Designing a nanobody against an isoprenyl transferase

This site posed a problem of mixed chemistry. On a largely helical surface of a bacterial isoprenyl transferase, aliphatic and aromatic side chains lay among arginines, lysines and a few acids. A binder had to cover the greasy parts while accommodating the charges beside them.

Target sequence: MNIEKEKIPGHVAIIMDGNRRWARQHKLPRVEGHRRGASALEGILERAGDLGVKTLTVYAFSSENRFNRTKKEVNDLMRLIKYFIIKKRKDLFDRGAKLGVIGNVKVFPEDLQLAISKTKNLLKKNERIKLNIALNYGGRPEIVEAFKRIMTQKKDVAEINEELVSKNLDTNGDTDPDLIIRTGGEYRLSNFLVWQACYSELYFSDVLWPDFRPNDFDRAICEFQRRKRRFGK

Starting nanobody: QVQLVESGGGLVQPGGSLRLSCAASGFELFLYEVNWYRQVPGQGLEWVTSIDIFDETNYADSVKGRFTVSRDNPKSTVSLQMNSLKPEDTGVYYCMARDFFDPEKKHWGQGTQVTVSS

Structure prediction before any mutation:
């Protein structure tokens, strides 16, 4: 599979679907699906950085998931995310990674918020790749919050445009994704980056997230490049 | 300093009950799958039960229905309730904590003796 290094997408976003289903299909405890999923993320982040991807955004926890799961499950997942961030902090630093977080994290325990803030500050000068983690995120709620922020800015109607909306989204400072990948065999965005995805190439894989390897990522990149060549890009 | 300390062992009659405890210090027990093993006289180390980071439990067939494992994360302890004890349950019971993010990283306790005898 031939990848053209000069035409690597700058921003790749991934809906990491399939952890719970993977565990169920393999008759393994639910925890093994999450463990394998975390390992897959580390592998894909490394490969993305090696290829020259500048921003990798991953859909770790949706706002719908927050309300559709038990309080214990949500709390356990948030604590797991906290310790992943803390445990991988040095590795992220050594690999030149920057950390970003999108979504409404203010509703979570202060220790998670502190872990995020400290890690972002430690990694802020790194320039190789940015890992954006979407936590308690939904695209429609994000647009609503952007509208609220704009209303507090007392803008005239004539000043409201697409650029102003984009500047008030959680992804302000990042380019829109060039490529959005969803694993797990479902063919939809599920409220992921609704505004930002307008011109993204969409790539859907039947591979469950715990099985998604660097070679699978390379296939998505190759398909992205093939589509751009077809349209003269 | 990382430690696991078992307690609650002792002598009990067949059909009796004991409650073992495994207390953790120096690390976040919540991030560890905790396993109980036993060393039965004349045999190797035998896996007994586990409780994972989501509190899902598994049991060896020889103890299903008689043993119950539970976790108390605020107290940094895991407990093993052993009911309907049999002489073949006699042995030294060890807890072992396995790191979720680095599963080769394991912490072992020193063990506690359980003796089931008339």
């Amino acid at each position: 599979m031939n990848i053209e290094k000069e035409k690597i997408p700058g921003h790749v976003a991934i809906i990491m679907d399939g952890n719970r289903r993977w565990a169920r299909q393999h008759k393994l405890p639910r925890v093994e699906g999450h463990r394998r999923g975390a390992s897959a993320l580390e592998g894909i982040l490394e490969r993305a950085g090696d290829l020259g991807v500048k921003t990798l955004t991953v859909y770790a926890f949706s706002s719908e998931n927050r309300f559709n799961r038990t309080k214990k499950e949500v709390n356990d997942l948030m604590r797991l995310i906290k310790y992943f961030i803390i445990k991988k902090r040095k590795d992220l630093f050594d690999r030149g990674a920057k950390l970003g977080v999108i979504g409404n994290v203010k509703v979570f325990p202060e220790d998670l918020q502190l872990a995020i803030s400290k890690t972002k500050n430690l990694l802020k000068k790194n320039e190789r790749i940015k890992l954006n983690i979407a936590l308690n995120y939904g695209g429609r709620p994000e647009i609503v919050e952007a509208f609220k922020r704009i209303m507090t800015q007392k803008k005239d109607v004539a000043e409201i445009n697409e650029e102003l909306v984009s500047k008030n989204l959680d992804t302000n400072g990042d380019t829109d994704p060039d490529l959005i990948i969803r694993t797990g065999g479902e063919y939809r965005l599920s409220n992921f980056l609704v505004w930002q995805a307008c011109y993204s190439e969409l790539y859907f894989s039947d591979v469950l997230w715990p099985d998604f390897r660097p070679n699978d990522f390379d296939r998505a990149i190759c398909e992205f490049q093939r589509r751009k060549r077809r349209f003269g890009k | 300093q990382v430690q696991l300390v078992e307690s609650g062992g002792g002598l009990v009659q067949p059909g009796g009950s004991l409650r073992l405890s495994c207390a953790a210090s120096g690390f976040e027990l919540f991030l560890y799958e905790v396993n109980w093993y036993r060393q039965v006289p004349g045999q190797g180390l035998e896996w007994v039960t586990s409780i994972d980071i989501f509190d899902e439990t598994n049991y060896a067939d020889s103890v299903k229905g008689r043993f119950t494992v539970s976790r108390d994360n605020p107290k940094s302890t895991v407990s093993l309730q052993m009911n309907s004890l049999k002489p073949e349950d006699t042995g030294v019971y060890y807890c072992m904590a396995r790191d979720f993010f680095d599963p080769e990283k394991k912490h072992w306790g020193q063990g506690t003796q359980v003796t089931v005898s008339s």

Every structure here was predicted, and each verdict on binding came from a computed assessment of that structure, never from measurement. Numbering runs sequentially along each chain, without an antibody scheme. A script chose the edits, all in the nanobody, and each mutant was compared with its parent, the best design up to that point.

1. L31→Y + D102→E was expected to enhance affinity, and this mutant became the parent. In CDR1, the leucine had packed only on target Y83, whereas the tyrosine also lay against target R79. In CDR3, the aspartate had grazed target K87, while the longer glutamate packed on it and formed a salt bridge. Extra reach plausibly helped at either position, though binder R98 lost its bridge to target E32.

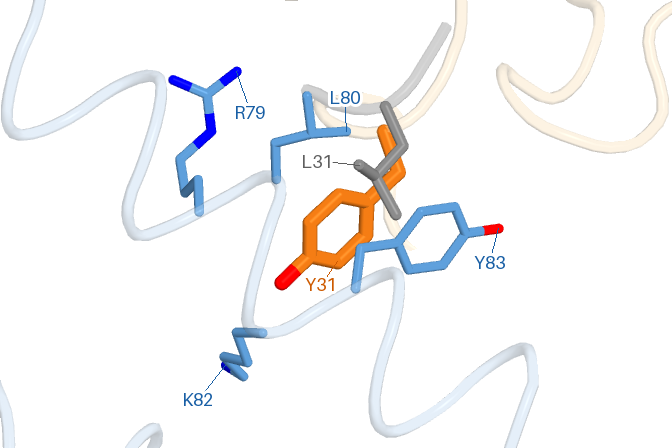
L31→Y near target R79, L80, K82 and Y83, with the old side chain gray, the new one orange and target residues blue. In every panel, a dashed line is a polar contact in that particular model; some don't hold up in repeat predictions, and the text doesn't count them.

2. With E56→D + D99→F, affinity was expected to fall, so the parent stayed. The shorter acid in CDR2 kept its salt bridge to target R30. In CDR3, the phenylalanine still packed on target Y83 but could supply neither the aspartate's hydrogen bond to it nor the bridge to target K87. Those polar losses seemed the likelier cost.

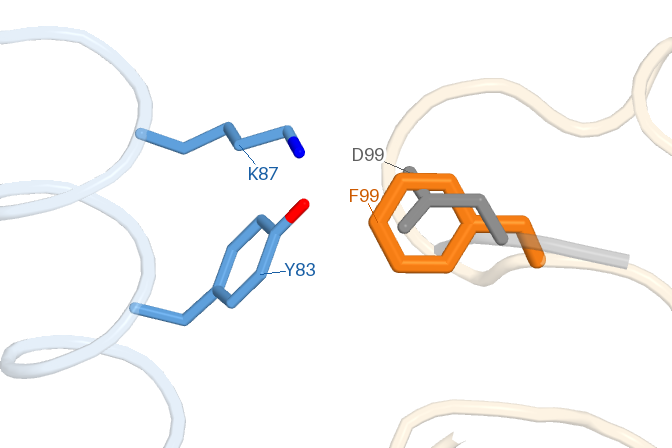
D99→F beside target Y83 and K87.

3. D99→Y + F101→E was expected to reduce affinity sharply and was discarded. No reliable binding pose emerged. In the parent, D99 had paired with target K87, and F101 had nestled among target A38, L80, Y83, F84, K87 and K88. Removing a salt bridge while putting a charge into a largely greasy pocket could explain the result.

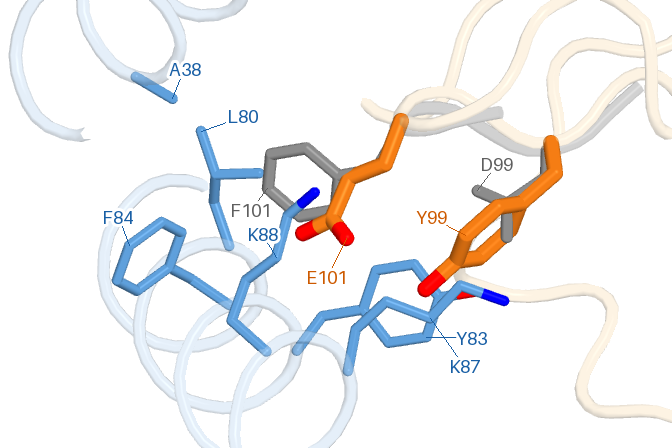
F101→E + D99→Y laid onto the parent's pose, with target A38, L80, Y83, F84, K87 and K88.

4. F54→L + D99→E left expected affinity about the same, and the parent was retained. The CDR2 phenylalanine had packed on target R30, V31, H34 and D76, with a backbone hydrogen bond to K72. Leucine instead covered target V31, D76, R79 and L80. Binder E99 preserved the bridge to target K87 but lost the contacts with Y83, so gains and losses may have cancelled.

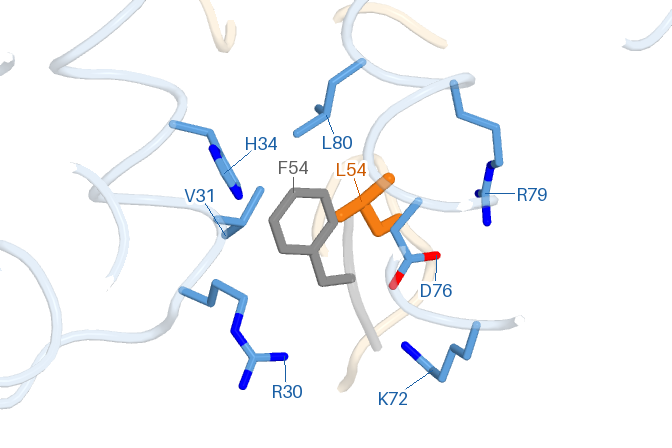
F54→L among target R30, V31, H34, K72, D76, R79 and L80.

5. Y31→L + F101→Y was expected to reduce affinity and was not kept. Returning to leucine gave up the packing on target R79. Binder Y101 hydrogen-bonded to the backbone of target L80 but no longer packed on L80 or K87. The new bond apparently could not repay the surface lost at the two positions.

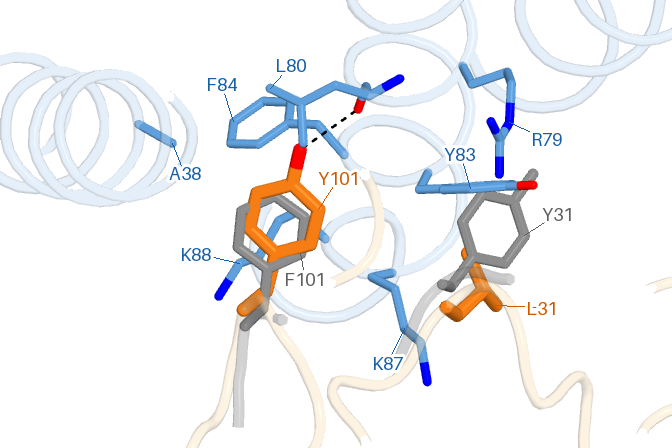
F101→Y + Y31→L with target A38, R79, L80, Y83, F84, K87 and K88.

6. For D52→Q + I53→N, the expectation was a large drop in affinity, leaving the parent in place. Both CDR2 residues had packed on target V31. The glutamine moved to target P29, while the asparagine only brushed V31 and lacked the isoleucine's backbone hydrogen bond to target R79. Binder F54 also lost several contacts, suggesting that these polar amides unsettled the loop.

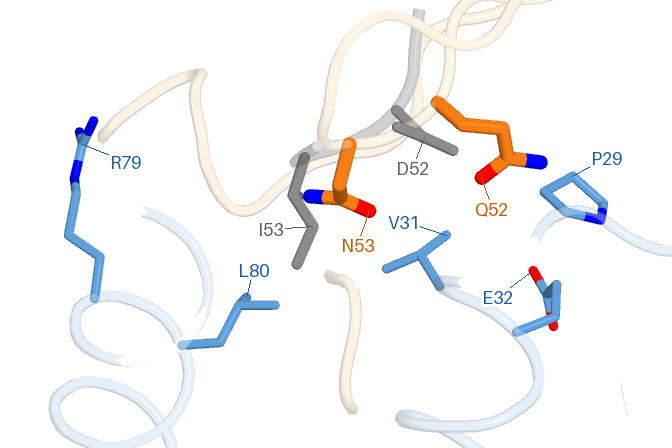
I53→N + D52→Q near target P29, V31, E32, R79 and L80.

7. F30→T + Y31→R was set aside because it was expected to reduce affinity. Both CDR1 rings had packed on target R79, and neither replacement did. The threonine hydrogen-bonded to target Y83 and the arginine packed on it, but binder D99 lost its hold there. A positive charge may also have been unwelcome on this basic helix.

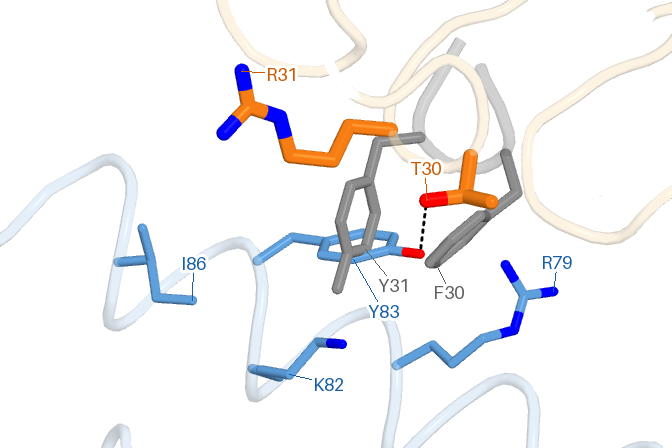
Y31→R + F30→T facing target R79, K82, Y83 and I86.

8. Lower affinity was expected from F30→H + Y31→L, so the parent remained. Histidine traded the phenylalanine's packing on target R79 for a backbone hydrogen bond, and leucine again touched only target Y83. Uncovering the arginine's long side chain was a plausible cost.

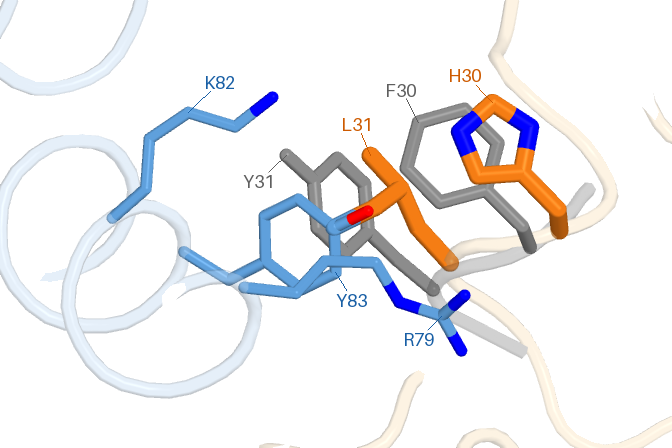
Y31→L + F30→H beside target R79, K82 and Y83.

9. Y31→N + D52→E was expected to reduce affinity and went no further. Asparagine still packed on target Y83 but met R79 through a hydrogen bond in place of ring packing. The glutamate scarcely touched target V31, where the aspartate had packed, and binder F54 and E56 both lost contact with target R30. Either loop could have been responsible.

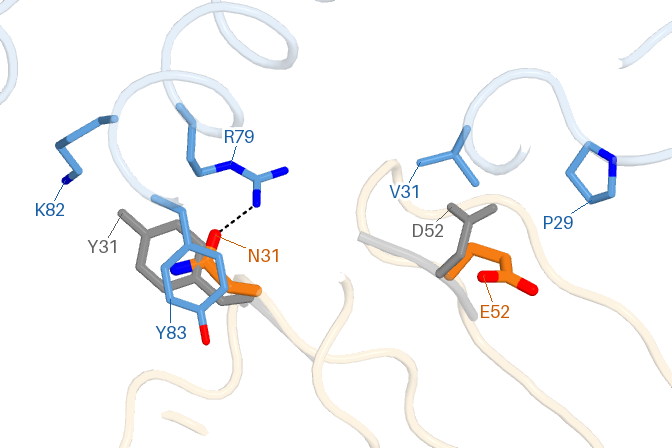
Y31→N + D52→E with target P29, V31, R79, K82 and Y83.

10. E33→D + F54→L was expected to enhance affinity and became the new parent. Neither acid at binder position 33 contacted the target steadily. Leucine again left target R30 and H34 to cover V31, D76, R79 and L80, now with a backbone hydrogen bond to R79. The pose shifted, bringing binder F30 onto target Y83, Y31 onto K87 and I53 onto L80. Since leucine had brought no net gain in mutant 4, the benefit may have depended on D33 or on retaining D99.

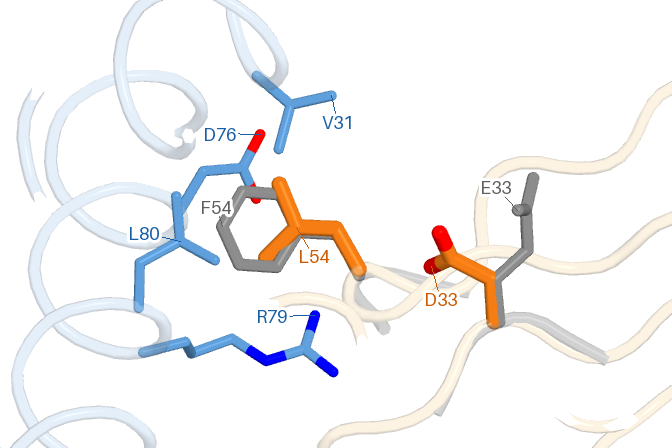
F54→L + E33→D, with the old binder laid onto the new pose, near target V31, D76, R79 and L80.

11. A steep loss of affinity was expected for F30→Y + L54→N, which was dropped. Tyrosine kept the phenylalanine's packing on target Y83 but not on I86. Asparagine, similar in size to leucine but polar, retained only target D76, losing V31, R79 and L80. Binder D55 also lost its bridge to target R79. The missing hydrophobic cover was probably the larger problem.

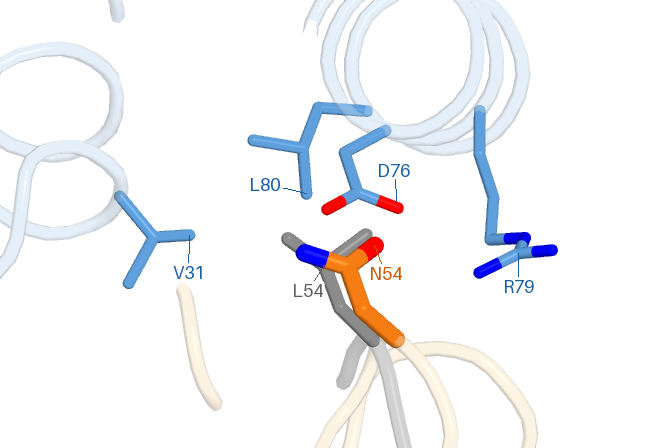
L54→N among target V31, D76, R79 and L80.

12. I53→F + F100→L was expected to reduce affinity, so the parent stood. Isoleucine had packed on target L80 and Y83; the bulkier ring met R79 and L80 instead, and the pose shifted. In CDR3, leucine kept target L80 but lost the phenylalanine's contacts with V31 and R35. Both edits were hydrophobic, which suggested that shape mattered too.

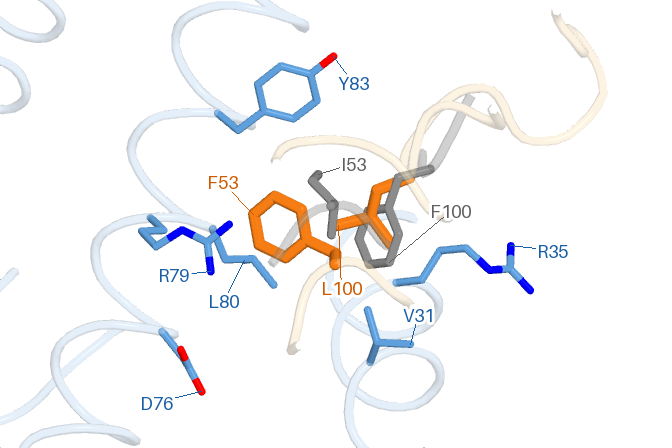
I53→F + F100→L with target V31, R35, D76, R79, L80 and Y83.

13. Y31→R + D99→N was expected to reduce affinity greatly and was rejected. The complex could not be modelled with confidence. Both original residues had engaged target K87, the tyrosine by packing and the aspartate through a salt bridge. Adding a positive charge while removing a negative one probably made that lysine a poor neighbour.

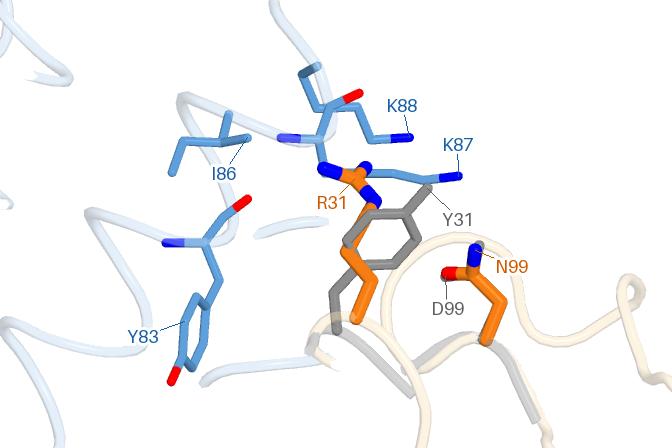
Y31→R + D99→N laid onto the parent's pose, with target Y83, I86, K87 and K88.

14. With F30→K + N58→Y, affinity was expected to rise, and the mutant was adopted. Lysine only skimmed target Y83, where phenylalanine had packed on both Y83 and I86, but binder Y31 regained its contact with Y83. In CDR2, asparagine had made no steady contact, while tyrosine packed on target P29. Rings often stack well on proline, although the two edits' contributions could not be separated.

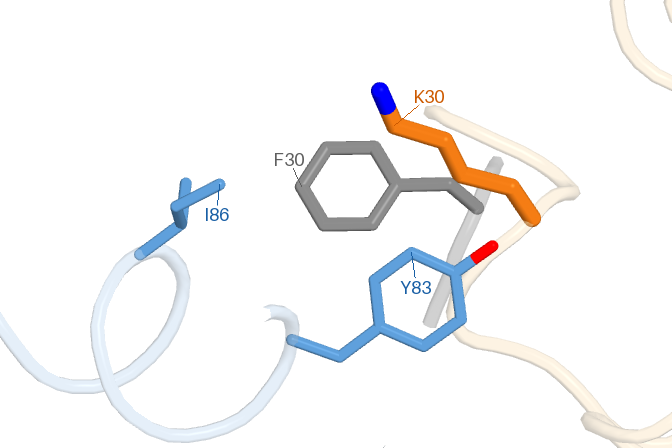
F30→K beside target Y83 and I86.

That last mutant was the best overall, carrying F30→K + L31→Y + E33→D + F54→L + N58→Y + D102→E. Its interface was confidently predicted, and its expected affinity was far higher than the starting nanobody's.

Final nanobody: QVQLVESGGGLVQPGGSLRLSCAASGFELKYYDVNWYRQVPGQGLEWVTSIDILDETYYADSVKGRFTVSRDNPKSTVSLQMNSLKPEDTGVYYCMARDFFEPEKKHWGQGTQVTVSS

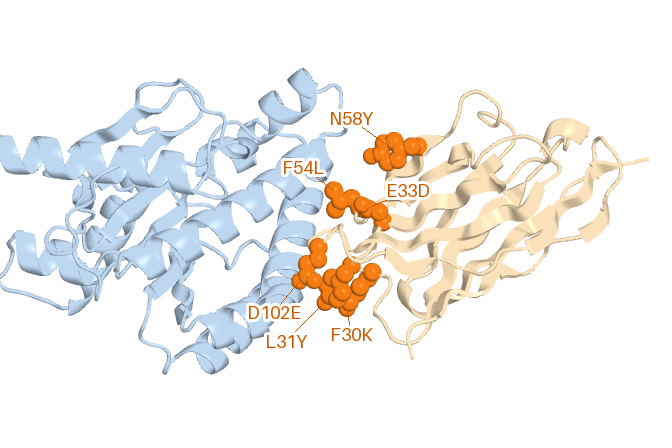
The final complex, with the target pale blue, the binder pale orange and side chains that differ from the start as orange spheres.

What did this target want? With every edit tested in a pair, the lessons remained inferences. The predictions favored a hydrophobic centre: aliphatic binder I53 and L54 over target L80, F100 against target V31, R35 and L80, and F101 among target A38, Y83 and F84. At the edges they favored tyrosines, with binder Y31 on target Y83 and K87, and Y58 on target P29. Binder position 30 could do without its ring in the final setting.

Around that centre, the predictions favored acids facing basic residues: binder D55 with target R79, E56 with K72, E102 with K88, and D99 with K87. Every mutant lacking an acid at binder position 99 fared worse. The other changes to avoid, on this computed evidence, were polar side chains at binder positions 53, 54 and 101, smaller or positive ones at 31, and a bulkier 53 paired with a smaller 100.